# A minibinder against a resolvase-like protein from Chloroflexus

Target, a Chloroflexus resolvase-like protein or possibly one domain of it: MVYSAMKRSVWAKQQGLTYKTAWRLWNEGKLPVPAEQLPNGTIIYYPPNAAQSGGAALDPRVASAEHAQDLGRQFARLVECAVQRTQTIVEVVKDIGYCRNGHRAGLIWLLCHSTAQTIVVEHRDRLTRFGFADIEAAMTAQGRSIVVI

Starting binder: QPPRAFFLRFRDPDGTRVRNVVADSTDELADVLSRYFARGWDIFAVQARPASEAPRDYGFISAAEDDQ

Computed backbone of the complex, before any changes:
């Protein structure tokens, strides 16, 4: 299971935080992970399952709202490809190679923080800004691979 | 190949709400993704499971219920 729902106490323990601190982060909108409050008041946290070996990362093309249907079909093809070729575990890495505002880009996150074994892209040129051969070599050095569909 | 169900988690544009949807086919998957991308929601998780392992996670609704 790539993204598991977990209660505050479980998530706090995994992060090395107190139960109170996890509540405070939710209340202040400072959580590093998505969360939602259920109708009974319980807060569910959705951390990525970064400790898992195996899996695929997907890089859908960014599209305007007028092309949302095309983006949906493209992403569905990437998911189907990943499921058939690599693993049942799929991670989403949006905007690989995009670096706006000097913050961590999807590529940096993928190389340094994700444990996904395979990146699935539709076209090699999604990665050309960083030198595809260098990225492929870095992935290979980590025991990971890139699949172009 | 066994049929698969796709478990999707979306976060709204403000980052404060989550919607959890199950799509039972690739066509439904594309439809759900198109609807949420059109609304500016961000997908942060996707998982494929064999259809025989119907969703056990709390909070998931079917794509049909979501479309209503």
């Amino acid at each position: 299971m790539v993204y598991s729902a977990m209660k505050r106490s479980v998530w706090a323990k995994q992060q090395g935080l107190t139960y109170k601190t996890a509540w405070r982060l939710w209340n202040e909108g400072k959580l590093p992970v998505p969360a939602e409050q259920l109708p009974n008041g319980t807060i569910i946290y959705y951390p990525p399952n970064a400790a898992q070996s195996g899996g695929a990362a997907l890089d859908p093309r960014v599209a305007s709202a007028e092309h949302a249907q095309d983006l949906g079909r493209q992403f569905a093809r990437l998911v189907e490809c990943a499921v058939q070729r690599t693993q049942t575990i799929v991670e989403v890495v949006k905007d690989i190679g995009y670096c706006r505002n000097g913050h961590r880009a999807g590529l940096i996150w993928l190389l340094c923080h994700s444990t996904a074994q395979t990146i699935v892209v539709e076209h090699r040129d999604r990665l050309t800004r960083f030198g595809f051969a260098d990225i492929e070599a870095a992935m290979t050095a980590q025991g990971r691979s890139i699949v172009v569909i | 190949q066994p049929p698969r169900a796709f478990f999707l988690r979306f976060r709204d544009p403000d980052g404060t709400r989550v919607r959890n949807v199950v799509a039972d086919s690739t066509d439904e998957l594309a439809d759900v993704l198109s609807r949420y991308f059109a609304r500016g929601w961000d997908i942060f998780a996707v998982q494929a499971r064999p259809a025989s392992e119907a969703p056990r996670d709390y909070g998931f609704i079917s794509a049909a219920e979501d479309d209503q």

The structures and binding effects described here, however plausible, were computed rather than measured.

## The binder's third strand and its neighbors

The first step introduced D42K in the binder's third strand, where Asp42 formed a salt bridge with target Lys94. Predicted affinity decreased, and the starting design remained the current lead. No reliable pose emerged, probably because the mutation replaced an attractive charge pair with adjacent positive charges.

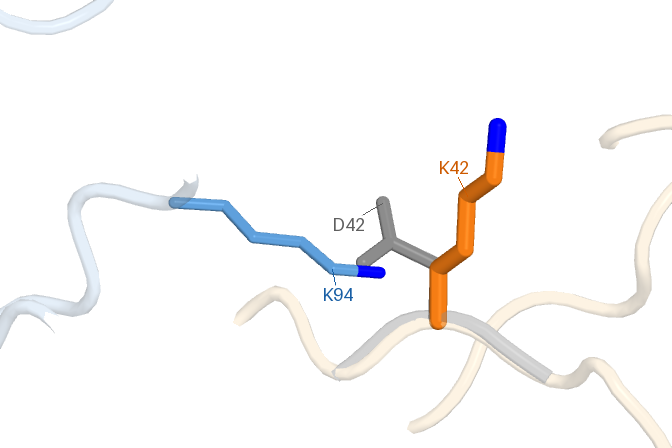
D42K near target Lys94, overlaid on the earlier pose, with the old side chain gray, the new one orange and target residues blue. In every panel, a dashed line is a polar contact in that particular model; some don't hold up in repeat predictions, and the text doesn't count them.

R11F and Q47Y came next. Arg11, in the first strand, rested on target Pro34, while Gln47, in the third, grazed target Val2. The predicted effect was negative. The variant could not be placed confidently, and although either ring may have been hard to accommodate, their effects were not separable.

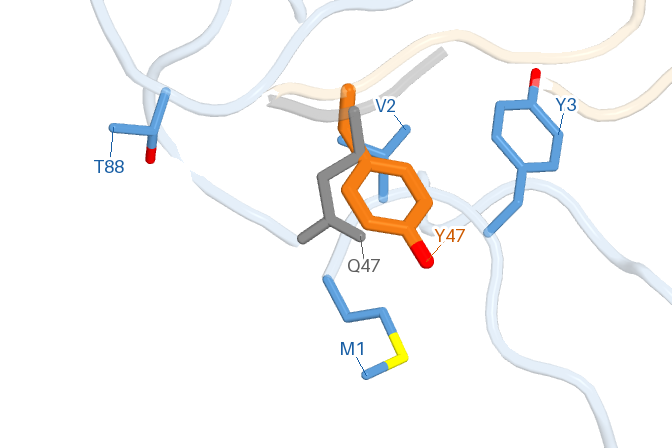
Q47Y overlaid on the earlier pose, with target Met1, Val2, Tyr3 and Thr88.

F37L and F44Q each removed an aromatic ring. Phe37, in the binder helix, lay against target Leu71, Gly72 and Phe75. Phe44 covered target Tyr3, Pro34 and Tyr46 and made a backbone hydrogen bond to Tyr3. The calculation disfavored the pair. The pose became uncertain, plausibly because a smaller leucine and a polar glutamine could not replace those broad nonpolar surfaces.

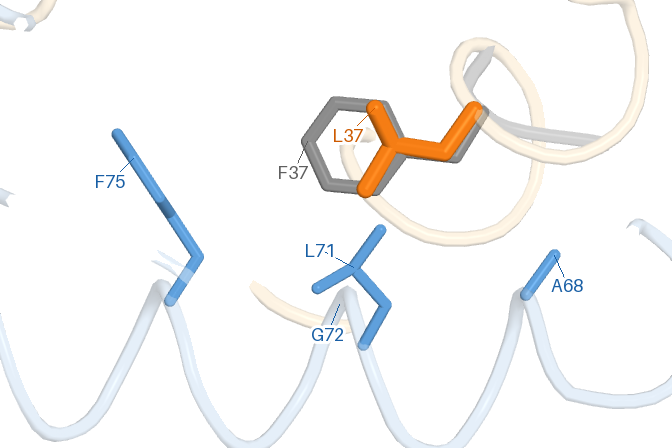
F37L overlaid on the earlier pose, with target Ala68, Leu71, Gly72 and Phe75.

The following step combined R11H, at the contact with target Pro34, and I43L, where the isoleucine touched target Phe75. Predicted affinity fell. No dependable pose was found. Leucine generally suits strands less well than β-branched isoleucine, but the histidine could equally have been responsible.

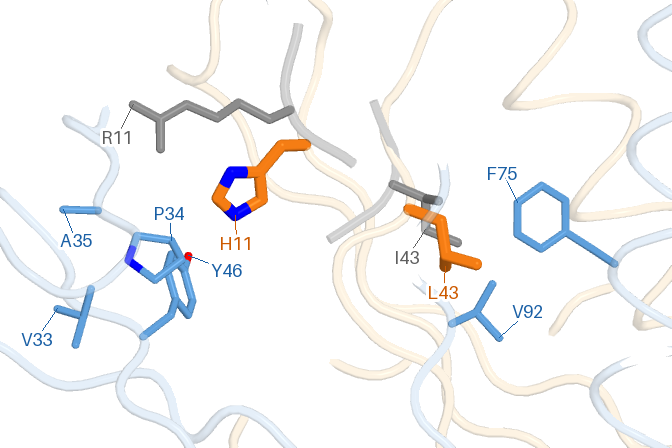
I43L and R11H, with target residues including Pro34, Tyr46 and Phe75.

## The first strand and the hydrophobic center

F7Y added a hydroxyl to a first-strand residue that had no persistent contact with the target. Predicted affinity increased, and the variant became the current lead. Tyr7 also stayed clear of the target, so the contacts did not explain the gain.

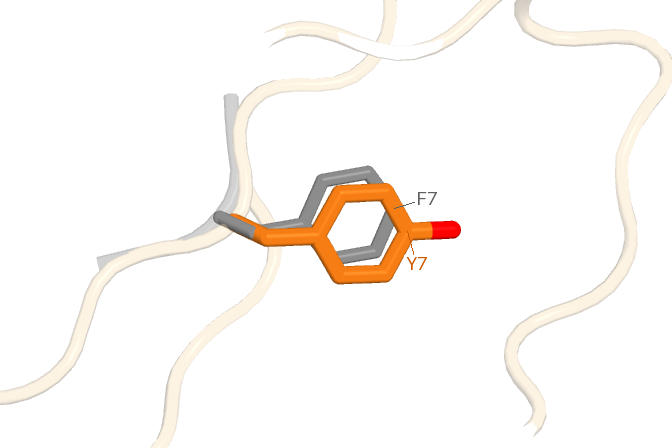
F7Y, with no target residue close enough to be drawn.

F6M, S34R and V46F were then made together. Phe6 touched target Val79, Ser34 hydrogen-bonded to the backbone of target Gln69, and Val46 sat among target Phe75, Val79 and Ile89. The predicted effect was strongly negative. With no trustworthy pose, the cause remained open, although crowding at position 46 and loss of the serine hydrogen bond were both plausible.

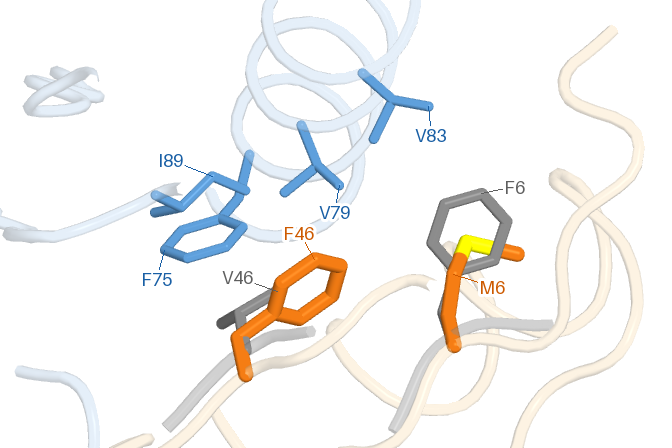
V46F and F6M overlaid on the earlier pose, with target Phe75, Val79, Val83 and Ile89.

R9P replaced a first-strand arginine that leaned on target Tyr46. This mutation was disfavored by the calculation. Pro9 made no lasting contact and the binder shifted. Thr26 reached target Glu80, but Arg11, Asn20 and Ala45 lost their respective interactions with target Pro34, Glu36 and Tyr3. Proline lacks both arginine's reach and a backbone NH, so it may have disturbed the strand as well as the contact.

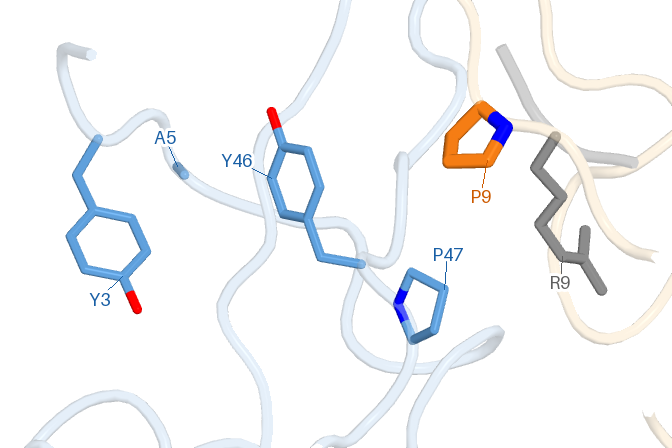
R9P, with target Tyr3, Ala5, Tyr46 and Pro47.

The next step comprised L29K, D42Q and I43Y. Leu29, in the helix, contacted target Ala76 and Val79, Asp42 paired with target Lys94, and Ile43 met target Phe75. Predicted affinity dropped sharply. No credible pose remained, which could reflect a charge on a nonpolar patch, the missing salt bridge, the bulkier ring or some combination.

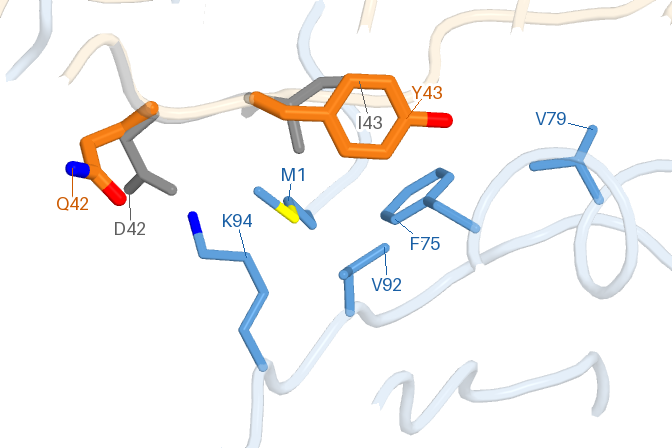
D42Q and I43Y overlaid on the earlier pose, with target residues including Phe75, Val92 and Lys94.

R9M and I43D altered the side chains lying against target Tyr46 and Phe75, respectively. The calculation strongly disfavored them. The binding mode was unresolved. A carboxylate beside the phenylalanine ring would probably be costly to desolvate, though the loss of Arg9 may also have mattered.

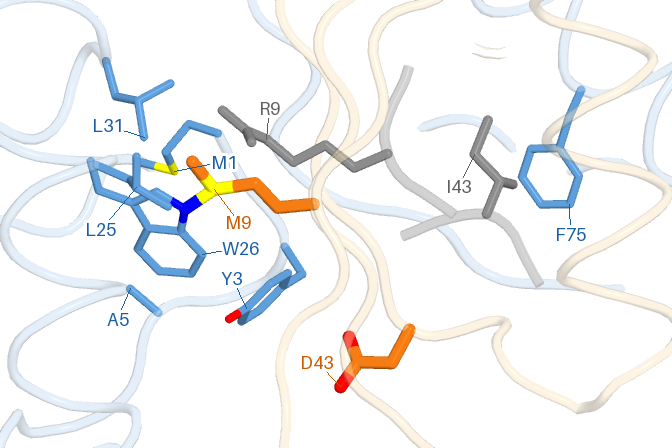
R9M and I43D, with target residues including Tyr3, Trp26 and Phe75.

R9E, A30G and D42K changed the residues touching target Tyr46, Arg73 and Lys94, in that order. A large negative effect was predicted, and the current lead still carried only F7Y. Again the binder had no well-defined placement. D42K had already been unfavorable alone, and reversing the charge at position 9 or loosening the helix with glycine may have added to the penalty.

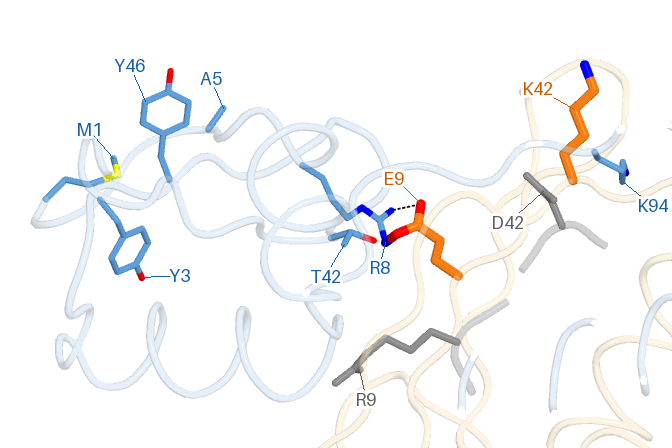
D42K and R9E, with target residues including Tyr3, Arg8, Tyr46 and Lys94.

## The binder helix and the target's N-terminal strand

L29M was paired with A45N. Leu29 lay over target Ala76 and Val79, and Ala45, in the third strand, touched target Tyr3. The predicted effect was positive, and both mutations entered the current lead. The new residues kept the same partners. Flexible methionine or the larger asparagine may have fitted more closely, but no new contact accounted for the improvement.

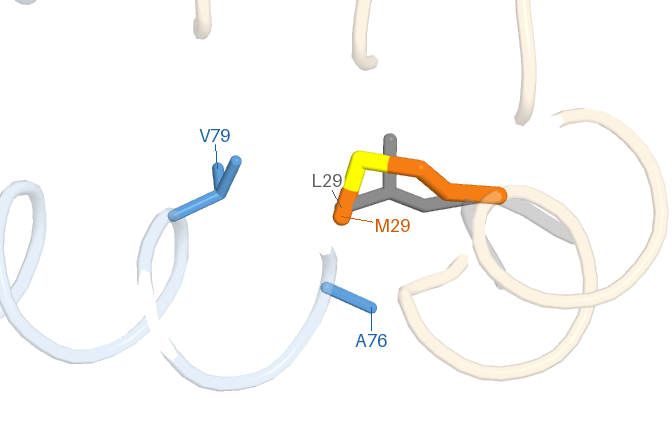
L29M, with target Ala76 and Val79.

F6Y, Y36R and N45H followed. Phe6 contacted target Val79, Tyr36 in the helix had no regular partner, and Asn45 rested on target Tyr3. The calculation favored this set, which was carried forward. Tyr6 retained its contact and Arg36 made none, while His45 lay against both target Val2 and Tyr3 and hydrogen-bonded to the Tyr3 backbone. A ring that can both pack and hydrogen-bond seemed well suited to this strand, although its contribution was not isolated.

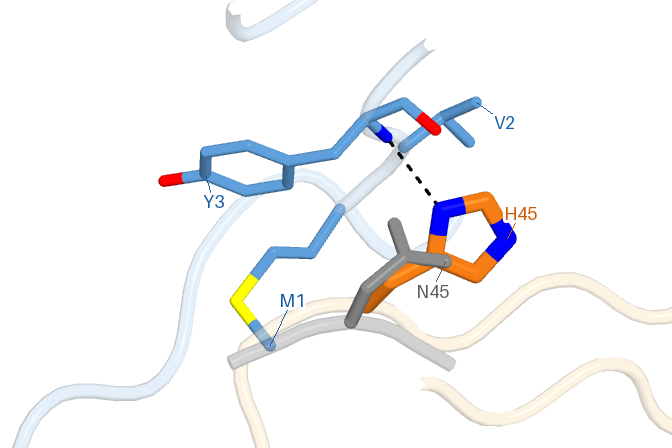
N45H, with target Met1, Val2 and Tyr3.

Another step joined Q1K, R11D and L33V. The terminal Gln1 brushed target Gln84, Arg11 touched target Pro34, and Leu33 spanned target Gly72, Phe75 and Ala76. Predicted affinity was essentially unchanged, and the current lead was kept. In a shifted pose, Lys1 and Asp11 formed salt bridges with target Glu80 and Lys13, Met29 reached target Phe75, and the Trp41 backbone hydrogen-bonded to target Lys94. However, Val33 missed target Ala76, Arg9 and Val18 left target Tyr46, and Val18 also left target Glu36. Gains and losses apparently canceled.

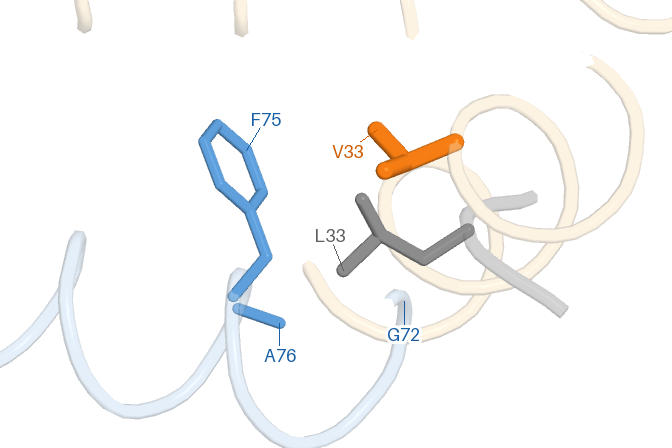
L33V, with target Gly72, Phe75 and Ala76.

M29I changed only the helix residue covering target Ala76 and Val79. Predicted affinity decreased greatly. Ile29 touched Ala76 alone, and the pose moved, separating Arg11 from target Pro34 and both Val18 and Asn20 from target Tyr46. Since leucine and methionine had each reached Val79, branching close to the backbone was the likely problem.

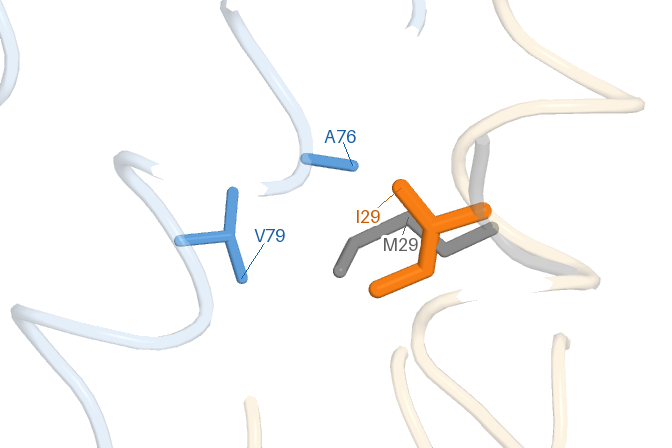
M29I with target Ala76 and Val79, the old binder overlaid on the new pose.

R11L, T26V and Q47E modified residues contacting target Pro34, Glu80 and Val2, respectively. The combination was favored by the calculation and became the current lead. All three kept their partners, Val26 also reached target Ala76, and Ala48 settled against target Val83. Exchanging threonine's hydroxyl for a methyl group plausibly extended the helix's nonpolar face, and leucine may have suited the proline ring, but neither was tested alone.

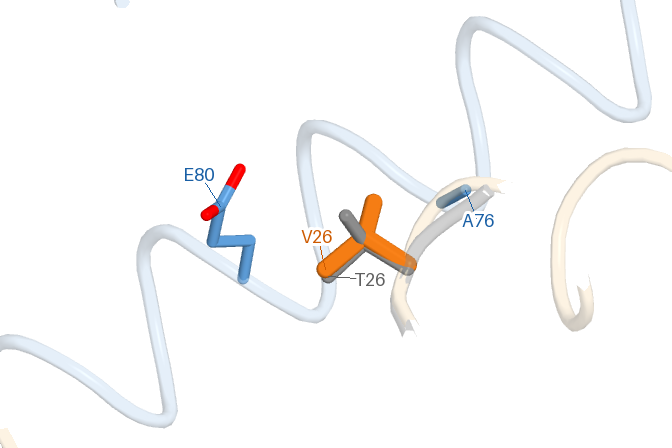
T26V, with target Ala76 and Glu80.

## The face of the binder sheet

N20M, V26Y and F44Y were introduced together. Asn20, in the second strand, hydrogen-bonded to target Tyr46, Val26 touched target Ala76 and Glu80, and Phe44 covered target Tyr3, Pro34 and Tyr46. The predicted effect was negative. The binder moved, with Met20 meeting target Lys30 and Tyr44 lying on target Leu25 and Pro32 while hydrogen-bonding to the Lys30 backbone. Tyr26 kept its partners and Tyr6 gained a hydrogen bond to target Glu80, but Arg9 lost target Tyr3 and Tyr46, and Leu11 lost Pro34. The new interactions apparently did not repay the departure from that aromatic patch.

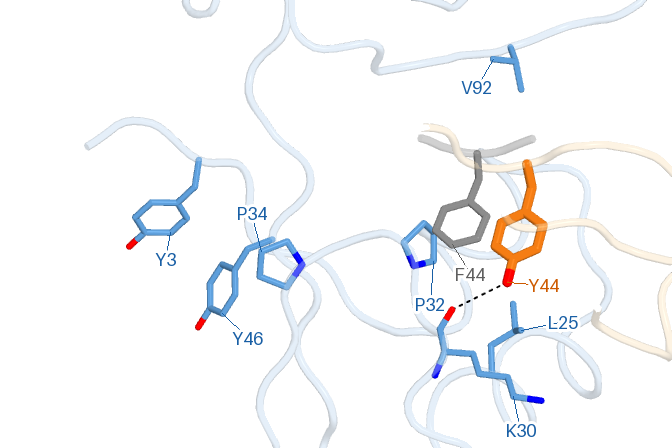
F44Y, with target residues including Tyr3, Leu25, Lys30, Pro32, Pro34 and Tyr46.

F37L, A38I and V46W formed the next step. Phe37 contacted target Leu71, Gly72, Phe75 and Lys94, and Ala38 skimmed target Ala68. Val46 sat against target Phe75, Val79 and Ile89, its backbone bonded to that of target Met1. The calculation heavily disfavored the variant. Leu37 retained only Lys94, and Trp46 exchanged Phe75 for target Val83. Ile38, Thr16 and Ile43 gained packing on target Ala68, Trp26 and Met1, but Leu33 lost target Gly72 and Ala76, and Val26 lost Glu80. The added bulk may have pried the helices apart while leucine underfilled the phenylalanine's site.

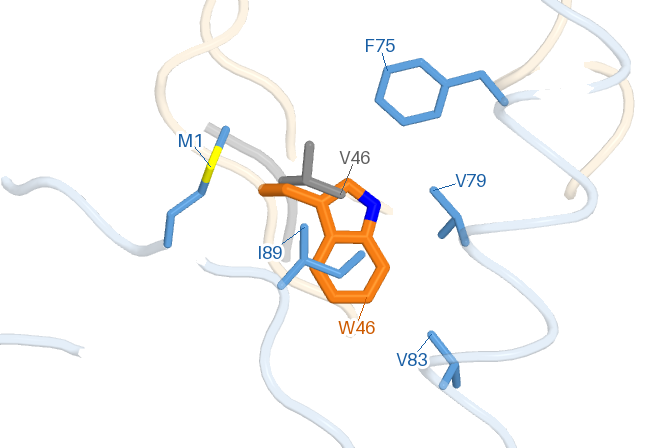
V46W, with target Met1, Phe75, Val79, Val83 and Ile89.

R17I, E47D and A48M altered a loop arginine that glanced off target Ala35 and Glu36, a glutamate lying on target Val2, and an alanine touching target Val83. Predicted affinity declined, so none was retained. Ile17 and Asp47 had no stable contacts, the aspartate perhaps being too short, while Met48 stayed on Val83. Arg9 and Asn20 gained hydrogen bonds to target Tyr46 and Glu36, and Tyr58 touched target Leu38. Against this, the bonds from Arg9 to the target Tyr3 backbone and from the Val18 backbone to Glu36 disappeared, as did Val26's contact with target Ala76. These losses may have outweighed the gains.

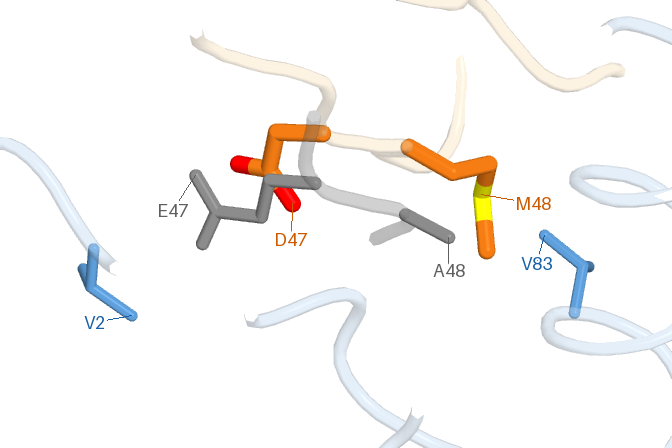
A48M and E47D, with target Val2 and Val83.

## The interface as a whole

The best design carried F6Y, F7Y, R11L, T26V, L29M, Y36R, A45H and Q47E. Its modelled interface was confident, and its predicted affinity was far above that of the starting binder.

Final binder: QPPRAYYLRFLDPDGTRVRNVVADSVDEMADVLSRRFARGWDIFHVEARPASEAPRDYGFISAAEDDQ

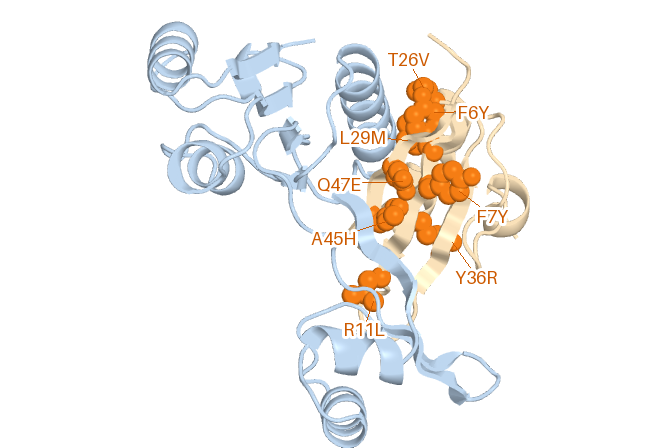
The final complex, with the target pale blue, the binder pale orange and the side chains that differ from the start as orange spheres.

The predictions favored a closely fitted nonpolar surface against the target helix bearing Gly72, Phe75, Ala76 and Val79. The binder supplied it with leucine or methionine at position 29, Leu33, aromatic residues at 6 and 37, and β-branched Val26, Ile43 and Val46. On the target's Tyr3, Pro34 and Tyr46 patch, the preferred design placed Phe44, flanked by Arg9, Leu11 and Val18. Its polar anchors were acidic Asp42 opposite target Lys94, Arg9 and His45 bonded to the target Tyr3 backbone, Asn20 to target Tyr46, and Ser34 to the target Gln69 backbone.

The calculations argued most directly against lysine at binder position 42, proline at 9 and isoleucine at 29, each tested alone. On the weaker evidence of combined mutations, they also disfavored large rings at 46, replacement of Phe37, Ile43 or Phe44, and charges within the nonpolar center.